The target was a thioredoxin family protein from Inhella.

Target sequence: MNPETPLDLYCLCAAWCGTCRGYEQVLQAVAAQRPGVRIHWVDIEDQAERVGDVDVETFPTLLLAEAKVIRFFGPVLPHEASVLQLLDRAHDWLVTDPEATHLLTRLRAAD

Starting nanobody, numbered sequentially like the target: QVQLQESGGGLVQAGGSLRLSCAASGNPSILRLMGWYRQAPGKEREFVAAIASSGITYYADSVKGRFTISRDNAKNTVYLQMNSLKPEDTAVYYCASGYRRYWGQGTQVTVSS

Structure prediction before any mutation:
């Protein structure tokens, strides 16, 4: 892991999903323990144009990016330990799915 | 393009039932997560229920136990079974797709006391 390259963690959630309530607090606690991680909360309905036609039906769903490289894209159990483990193993993963790549592009264009 | 067509609305007495249908057509990728929303006069549009293509369902607290969302993927149709209706359920009900990017025209549900 290059310590000078930040990790961007995008969380796709919906306000009406029960597991999403309180999850932002979980992610903030994670960020406090991993200073090189930037948290981006994305409400799939309020920010629907950013999300686009991506195939996300389960929430929360995380997209973890290191620069232009996608390290993870998928649902994650809403526990602090699960997210910390994901971050610590980020370099073990490479996602090349065009849908994930297009999503990252849209998310960053809006940043 | 996505087209959503609601049907099944009407007038019903409190305690009664209605079944709404939403026939969908267009790009299959935007028909994966579909839902129902409603808007009463003078109020903001609010979430009612959603269903994934896998069958996972989500409900607003105000309708849990009374409403059931379902889908028939072969027909690209989503249903909302509404039981134990209350006057407070009176609203125009909208079918939505694409995380609320695409809407139907709405169908009126009126629950008389």
């Amino acid at each position: 892991m290059n310590p000078e390259t930040p990790l961007d963690l995008y969380c796709l959630c919906a306000a009406w999903c029960g597991t999403c309530r309180g999850y932002e607090q979980v992610l903030q606690a994670v960020a406090a323990q991993r200073p090189g991680v930037r948290i981006h909360w994305v409400d799939i309905e309020d920010q629907a144009e950013r999300v686009g036609d991506v195939d996300v039906e389960t929430f929360p769903t995380l997209l973890l990016a290191e620069a232009k490289v996608i390290r993870f894209f998928g649902p994650v159990l809403p526990h602090e330990a699960s997210v910390l483990q994901l971050l610590d193993r980020a370099h073990d993963w490479l996602v090349t799915d065009p849908e994930a790549t297009h999503l990252l592009t849209r998310l960053r264009a809006a940043d | 393009q996505v087209q959503l067509q609601e049907s099944g609305g009407g007038l019903v007495q409190a305690g009664g039932s209605l079944r709404l249908s939403c026939a969908a057509s267009g790009n299959p990728s935007i028909l994966r997560l579909m839902g129902w929303y409603r808007q009463a006069p003078g109020k903001e549009r609010e979430f009612v229920a959603a269903i994934a293509s896998s069958g996972i369902t989500y409900y607003a607290d105000s309708v849990k136990g009374r409403f059931t969302i379902s889908r028939d993927n072969a027909k690209n149709t989503v249903y909302l079974q509404m039981n134990s209706l209350k006057p407070e359920d009176t609203a125009v009900y909208y079918c939505a797709s694409g995380y609320r990017r695409y809407w139907g025209q709405g169908t009126q549900v009126t629950v008389s006391s």

All structures and effects on binding described here were predicted by computation, and none was measured in an experiment.

The first variant carried Arg101Tyr in the binder's CDR3. Arg101 lay against target residues Ala48, Glu49 and Gly52, hydrogen-bonded to the Gly52 backbone and formed a salt bridge with Asp53. The mutation was predicted to be deleterious, so the starting design remained the baseline, the best design so far. No reliable binding pose emerged. Tyrosine has no positive charge to offer this acidic patch, which probably explains the loss.

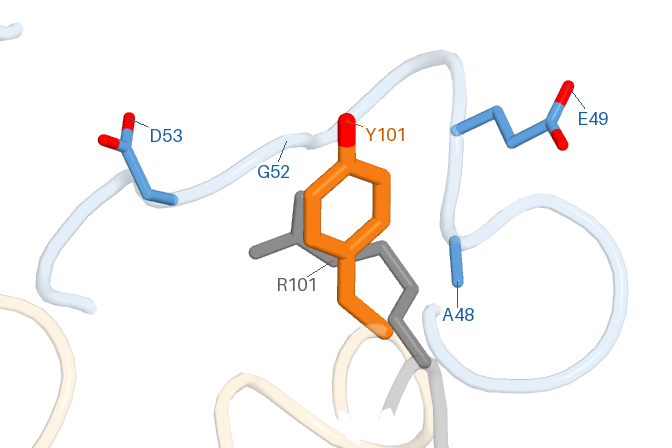
Arg101Tyr beside target Ala48, Glu49, Gly52 and Asp53, with the old side chain gray, the new one orange and target residues blue. In every panel, a dashed line is a polar contact in that particular model; the description keeps to bonds found in a majority of the models.

Next, Arg32Leu in CDR1 was paired with Arg101Gln. Arg32 rested on the target's Asp55 and Glu57 and formed salt bridges with Asp55 and Glu99, while Arg101 paired with its Asp53. Together the mutations were expected to hurt badly, and the variant could not be placed on the target with confidence. Removing positive charge opposite so many carboxylates was the likely cause, though the blame could not be divided.

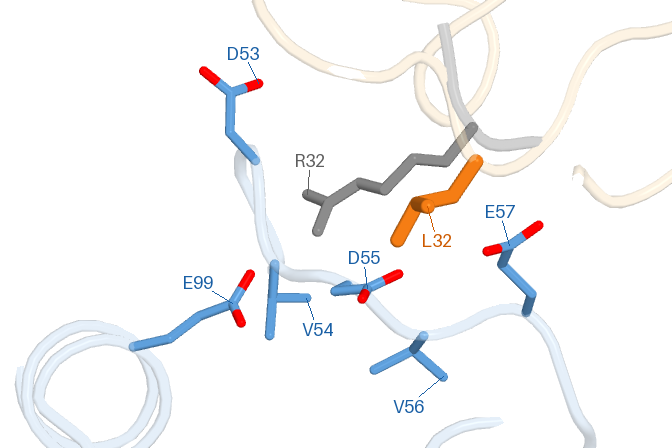
Arg32Leu, with the variant laid onto the earlier pose, near target Asp53, Asp55, Glu57 and Glu99.

Ile30Ala in CDR1 came with Ala52Ser in CDR2. Ile30 had leaned on target Asp53, and Ala52 on target Glu57. The pair was predicted to be beneficial and became the baseline. Ala30 only grazed Asp53, while Ser52 kept the contact with Glu57. Less hydrophobic side chains may suit these charged neighbors, but no new bond explained the gain, and neither mutation was tested alone.

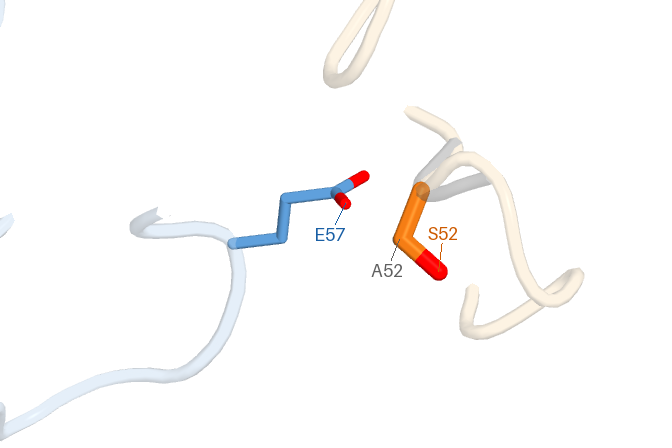
Ala52Ser beside target Glu57.

Leu33Asn, Ser53Arg and Arg100Lys changed every CDR at once. Leu33 sat against the target's Trp16 and Phe59, and Ser53 hydrogen-bonded to its Glu57. Arg100 formed salt bridges with target Glu45 and Asp46 and bonded to the Glu45 backbone. The combination was expected to hurt. Arg53 gained salt bridges with target Asp55 and Glu57, but Lys100 merely rested on Glu45, and Asn33 traded the aromatic contacts for a hydrogen bond to the target's Val56 backbone. Lost hydrophobic packing may have outweighed the new charge pairs.

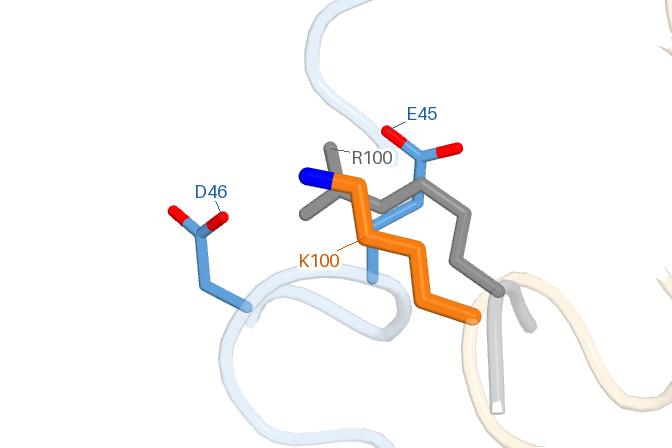
Arg100Lys near target Glu45 and Asp46.

Leu33Thr then changed the binder residue facing target Trp16 and Phe59 on its own. It was predicted to be strongly deleterious and gave no dependable pose. Threonine is shorter and more polar than leucine, so it probably could not cover those rings. As with asparagine, a small polar side chain seemed a poor match here.

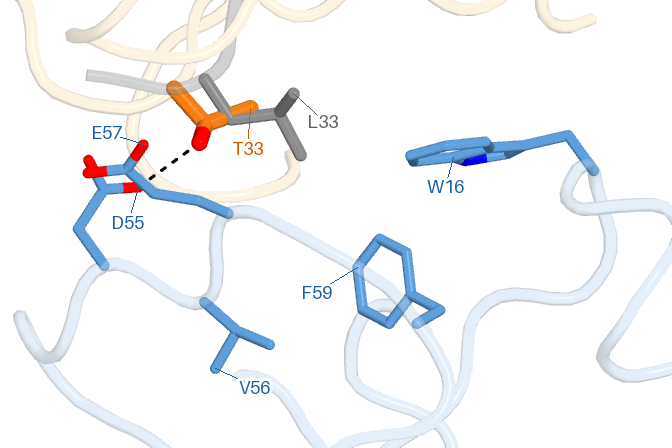
Leu33Thr with target Trp16, Val56, Glu57 and Phe59.

Tyr99Ile replaced a CDR3 residue that nestled against the target's Ile44, Ala48 and Val51 and hydrogen-bonded to its backbone at Val54 and Val56. This mutation was expected to hurt. Ile99 reached only Ile44. Elsewhere in the binder, Leu33 lost target Trp16, and Arg100 lost its bonds to Asp46 and the Glu45 backbone. A short, branched side chain apparently filled the site less well than a ring, despite being hydrophobic.

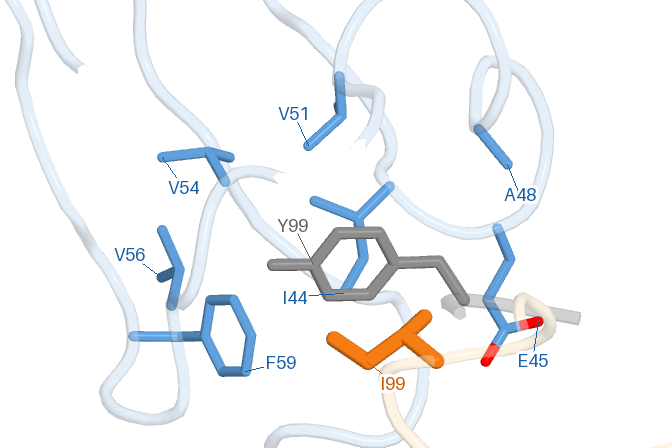
Tyr99Ile among target Ile44, Ala48, Val51, Val54 and Val56.

Another variant combined Ser29Arg, Gly98Asp and Tyr99Thr. Ser29 in CDR1 brushed target Asp53, Gly98 in CDR3 brushed target Ala48, and Tyr99 occupied the site by Ile44 and Val51. The predicted effect was severely deleterious, with no credible pose. Losing the ring and bringing an aspartate toward an acidic surface were both plausible causes, which this variant could not separate.

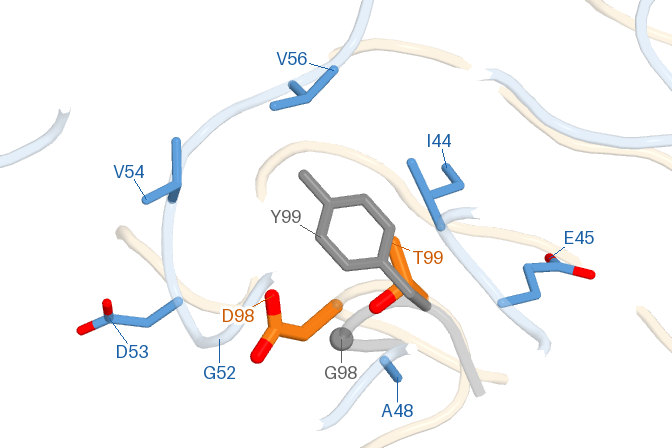
Tyr99Thr and Gly98Asp near target Ile44, Glu45, Ala48 and Asp53.

Tyr58Leu altered a CDR2 residue that lay on the target's Trp16 and hydrogen-bonded to its Glu57 backbone. The mutation was expected to hurt greatly, and the complex could not be modelled confidently. Leucine offers neither a flat aromatic face nor a hydrogen-bonding side chain, and either absence could have mattered.

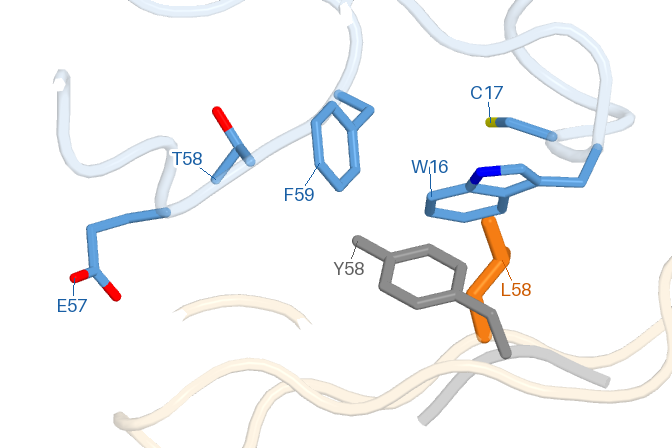
Tyr58Leu beside target Trp16, Cys17, Glu57 and Phe59.

Ser53Val addressed a CDR2 residue that hydrogen-bonded to target Glu57, partly through the backbone. It was predicted to be deleterious. Val53 hardly reached Glu57, and although the binder's Ser54 picked up a bond to that glutamate, Arg32 lost its salt bridge with target Asp55. A nonpolar side chain probably had little to offer among these carboxylates.

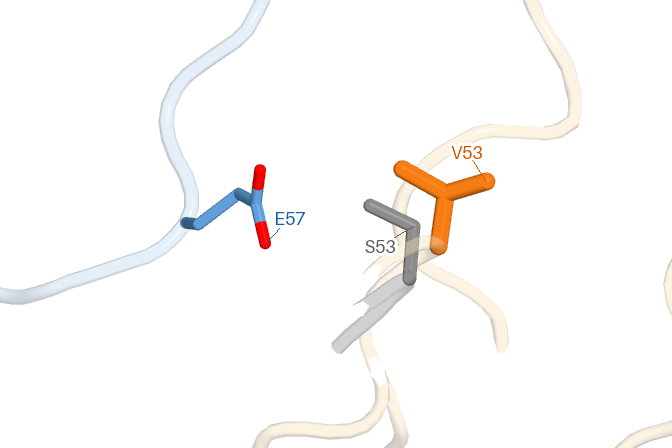
Ser53Val next to target Glu57.

Ser29Trp and Tyr58Phe followed together. Ser29 made only glancing contact with target Asp53, whereas Tyr58 engaged the target's Trp16 and Glu57 backbone. The pair was expected to hurt substantially and yielded no trustworthy pose. Phenylalanine keeps the ring but lacks the hydroxyl, suggesting that the hydrogen bond mattered. The bulky tryptophan could equally have been responsible.

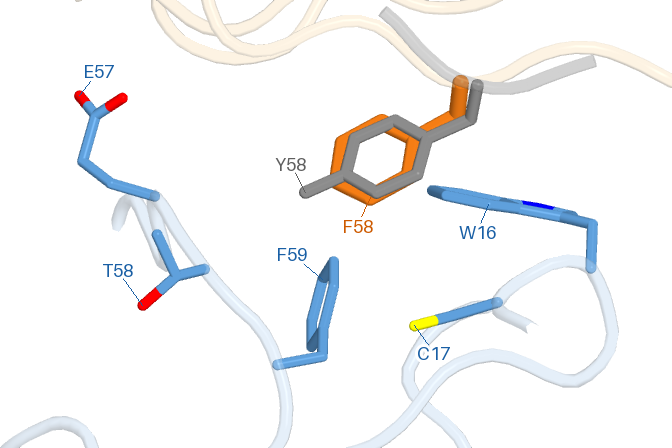
Tyr58Phe with target Trp16, Cys17, Glu57 and Phe59.

Leu33Tyr put a ring where leucine had touched target Trp16 and Phe59. The prediction was a deleterious effect. Tyr33 kept Trp16 but met Ile44 instead of Phe59. Nearby polar contacts were rearranged, with the binder's Arg32 losing its salt bridge to target Asp55 and Ser53 gaining a hydrogen bond there. The hydroxyl may have been hard to accommodate in this hydrophobic spot, steering the ring away from Phe59.

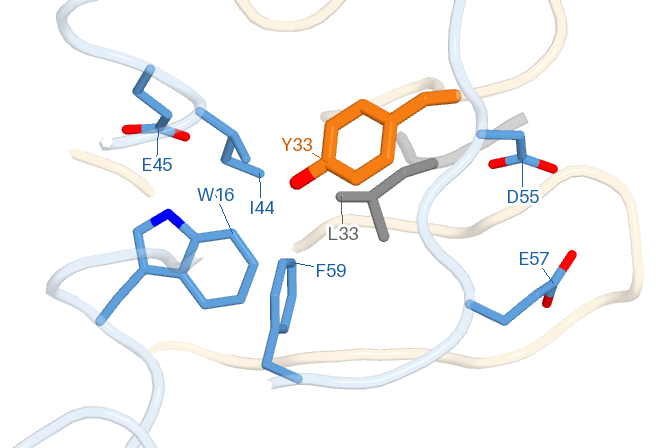
Leu33Tyr among target Trp16, Ile44, Glu57 and Phe59.

Ser53Phe and Gly98Leu added hydrophobic bulk where the binder had hydrogen-bonded to target Glu57 and skimmed target Ala48, respectively. They were expected to hurt. Leu98 found the target's Trp16, but Phe53 scarcely met Glu57, and the binder's framework residue Tyr37 no longer packed against target Glu45. The result echoed Ser53Val, although crowding at position 98 might also have contributed.

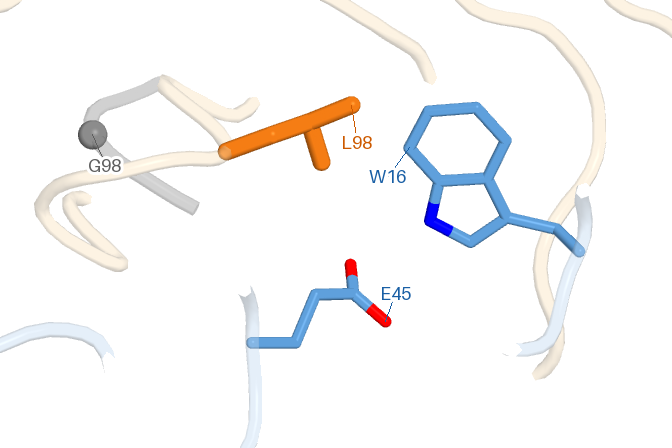
Gly98Leu, with the old binder laid onto the new pose, near target Trp16 and Glu45.

Asn27Tyr in CDR1 was tried with Tyr99Trp. Asn27 hydrogen-bonded to target Asp53, and Tyr99 fitted against the target's Ile44, Ala48 and Val51. This variant was predicted to be highly deleterious, and its placement was uncertain. Tryptophan may have been too large for the site, though replacing Asn27 could also have been costly.

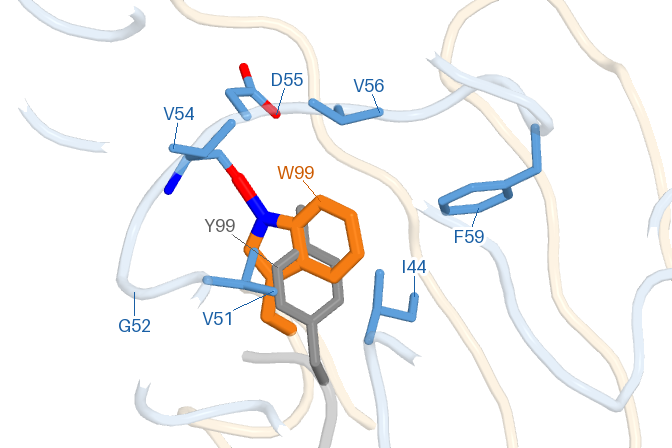
Tyr99Trp among target Ile44, Val51, Val54, Val56 and Phe59.

Leu33Phe was then combined with Ser53Arg and Arg100Lys. In the baseline, Leu33 touched target Trp16 and Phe59, Ser53 bonded to target Glu57, and Arg100 paired with target Glu45 and Asp46. The set was expected to help, and all three mutations entered the baseline. Phe33 contacted the target's Trp16, Val56, Glu57 and Phe59. Arg53 formed salt bridges with Asp55 and Glu57, while Lys100 kept one with Glu45. The binder's Arg32 gave up its Asp55 salt bridge and bonded to the target's Asp53 backbone.

This variant differed from the earlier one containing Leu33Asn only at position 33, so phenylalanine was clearly favored over asparagine, probably because its nonpolar ring covered the aromatic patch. How the gain over the previous baseline was shared among the three mutations remained unknown.

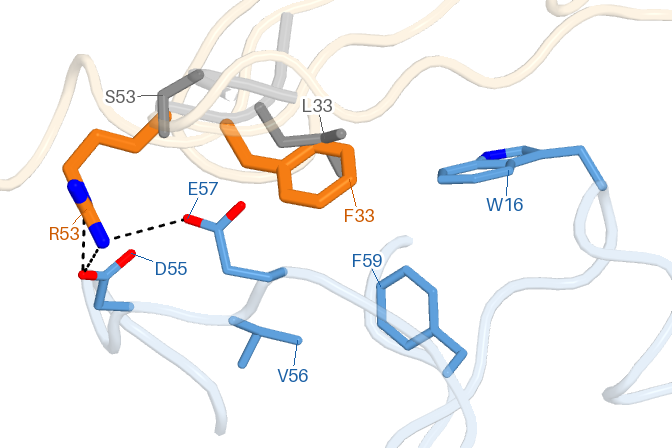
Leu33Phe and Ser53Arg with target Trp16, Asp55, Val56, Glu57 and Phe59.

Tyr99Phe removed the hydroxyl from a binder residue that now packed against target Ile44 and Val51 without its earlier backbone hydrogen bonds. It was predicted to be beneficial and was carried forward. Phe99 kept the same packing, although Lys100 lost its salt bridge with target Glu45. No added contact accounted for the gain. One reasonable inference was that burying an unpaired hydroxyl had carried a cost, which phenylalanine avoided while preserving the ring.

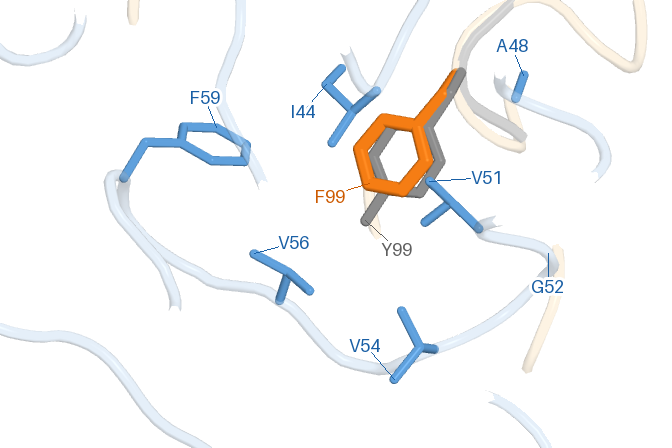
Tyr99Phe among target Ile44, Val51, Val54 and Val56.

Ser29Gly, Arg53Asn and Tyr58His came next. Ser29 rested on target Asp53, and Arg53 paired with target Asp55 and Glu57. Tyr58 contacted the target's Trp16, Cys17 and Phe59 and bonded to its Glu57 backbone. The combination was expected to hurt. His58 preserved the Trp16 contact and the hydrogen bond but exchanged Cys17 and Phe59 for Thr58. Gly29 and Asn53 only grazed the target. The lost salt bridges and smaller ring probably both counted, though neither was isolated.

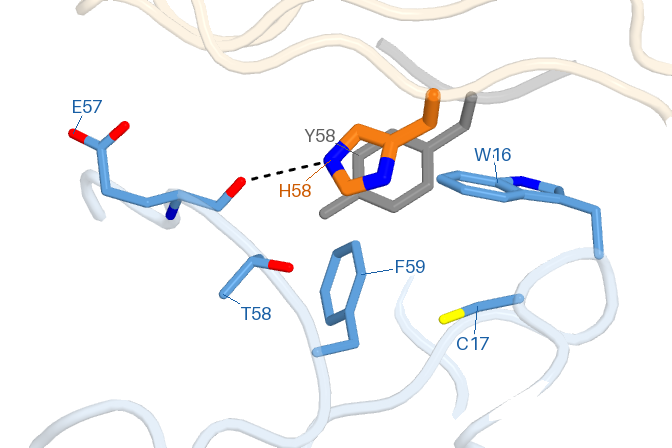
Tyr58His beside target Trp16, Cys17, Glu57, Thr58 and Phe59.

Gly98Arg placed a long, charged side chain where the binder had just skimmed target Ala48. The mutation was predicted to be deleterious. Arg98 did form a salt bridge with target Asp53, but the binder's Phe99 lost contact with Val51 and its Arg101 no longer packed on Gly52. Glycine may have given CDR3 the room or flexibility to seat those neighbors, consistent with the setbacks in variants carrying aspartate or leucine there.

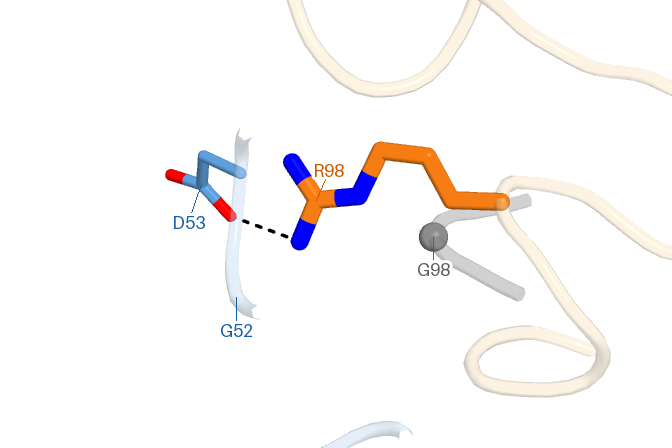
Gly98Arg near target Gly52 and Asp53.

Ser29Tyr, Ala30Lys and Arg101His all changed residues around target Asp53. Ser29 rested on it, Ala30 brushed it, and Arg101 paired with it while also contacting the target's Ala48, Glu49 and Gly52. The variant was expected to hurt markedly. Lys30 made a salt bridge with Asp53, but Tyr29 hardly touched it and His101 retained only Glu49. A charge supplied from CDR1 apparently could not replace arginine's combined packing and bonding, although the CDR1 mutations may have done harm themselves.

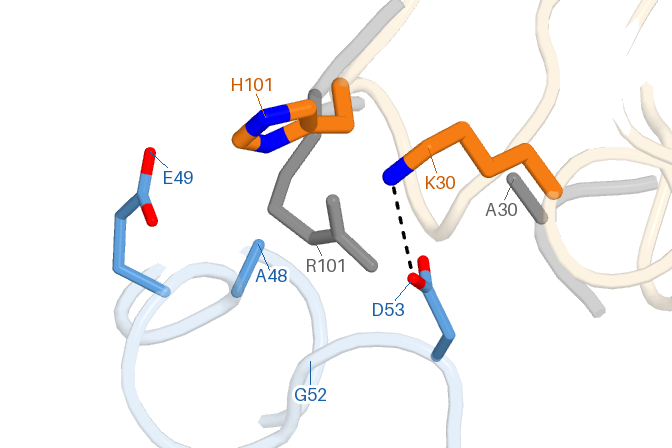
Arg101His and Ala30Lys with target Ala48, Glu49, Gly52 and Asp53.

Arg32Tyr replaced a binder residue that bonded to the target's Asp53 backbone, lay on its Asp55 and paired with its Glu99. The predicted effect was deleterious. Tyr32 packed against target Val54 and Asp55 but made neither polar interaction, and the binder's Arg53 lost its salt bridge with target Glu57. Packing alone seemed a poor substitute for positive charge here.

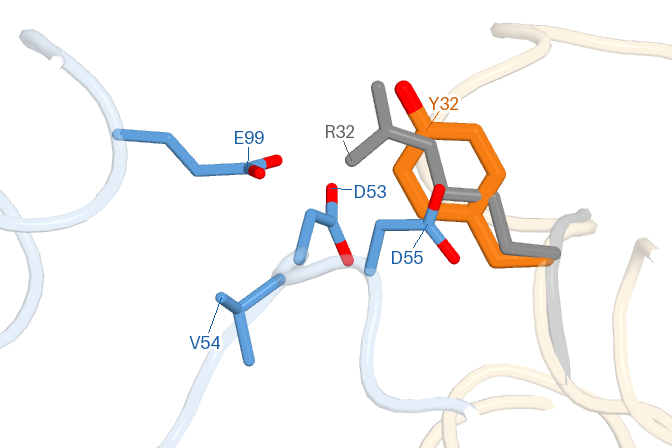
Arg32Tyr near target Asp53, Val54, Asp55 and Glu99.

The best design overall carried Ile30Ala, Leu33Phe, Ala52Ser, Ser53Arg, Tyr99Phe and Arg100Lys. It was predicted to be a large improvement on the starting nanobody, with a confidently modelled interface.

Final sequence: QVQLQESGGGLVQAGGSLRLSCAASGNPSALRFMGWYRQAPGKEREFVAAISRSGITYYADSVKGRFTISRDNAKNTVYLQMNSLKPEDTAVYYCASGFKRYWGQGTQVTVSS

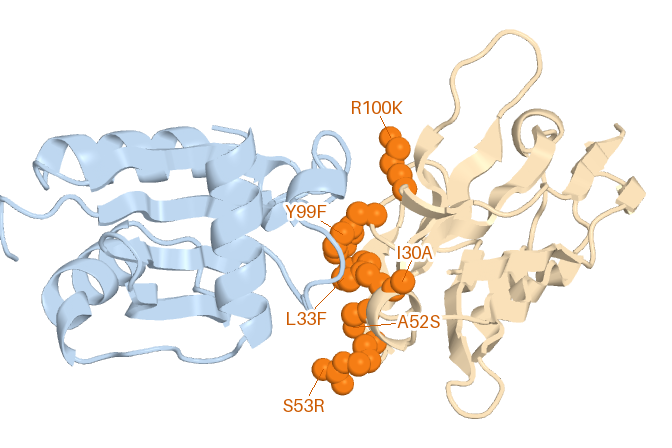
The final complex, with the target pale blue, the binder pale orange and side chains that differ from the start shown as orange spheres.

For this target, the predictions favored well-fitted aromatic rings surrounded by positive and polar side chains. At binder position 33 they favored phenylalanine against target Trp16 and Phe59, and at position 99 phenylalanine against Ile44 and Val51. Position 58 did best with tyrosine, which both covered Trp16 and bonded to the Glu57 backbone. The binder's framework added Phe47 and Ala50 against Trp16 and Tyr37 against Glu45, though these were never varied.

Around the rings, the predictions favored binder Arg101 facing target Asp53 and Arg32 facing Glu99. The best design also placed Arg53 opposite target Asp55 and Glu57, Ser52 and Ser54 beside Glu57, and Lys100 on Glu45, although their separate contributions were not established. The predictions argued against removing Arg32 or Arg101, putting polar side chains at 33 or nonpolar ones at 53, giving up the ring at 58 or 99, and enlarging Gly98. Even on this acidic surface, a new salt bridge was not expected to help when it came at the expense of neighboring packing.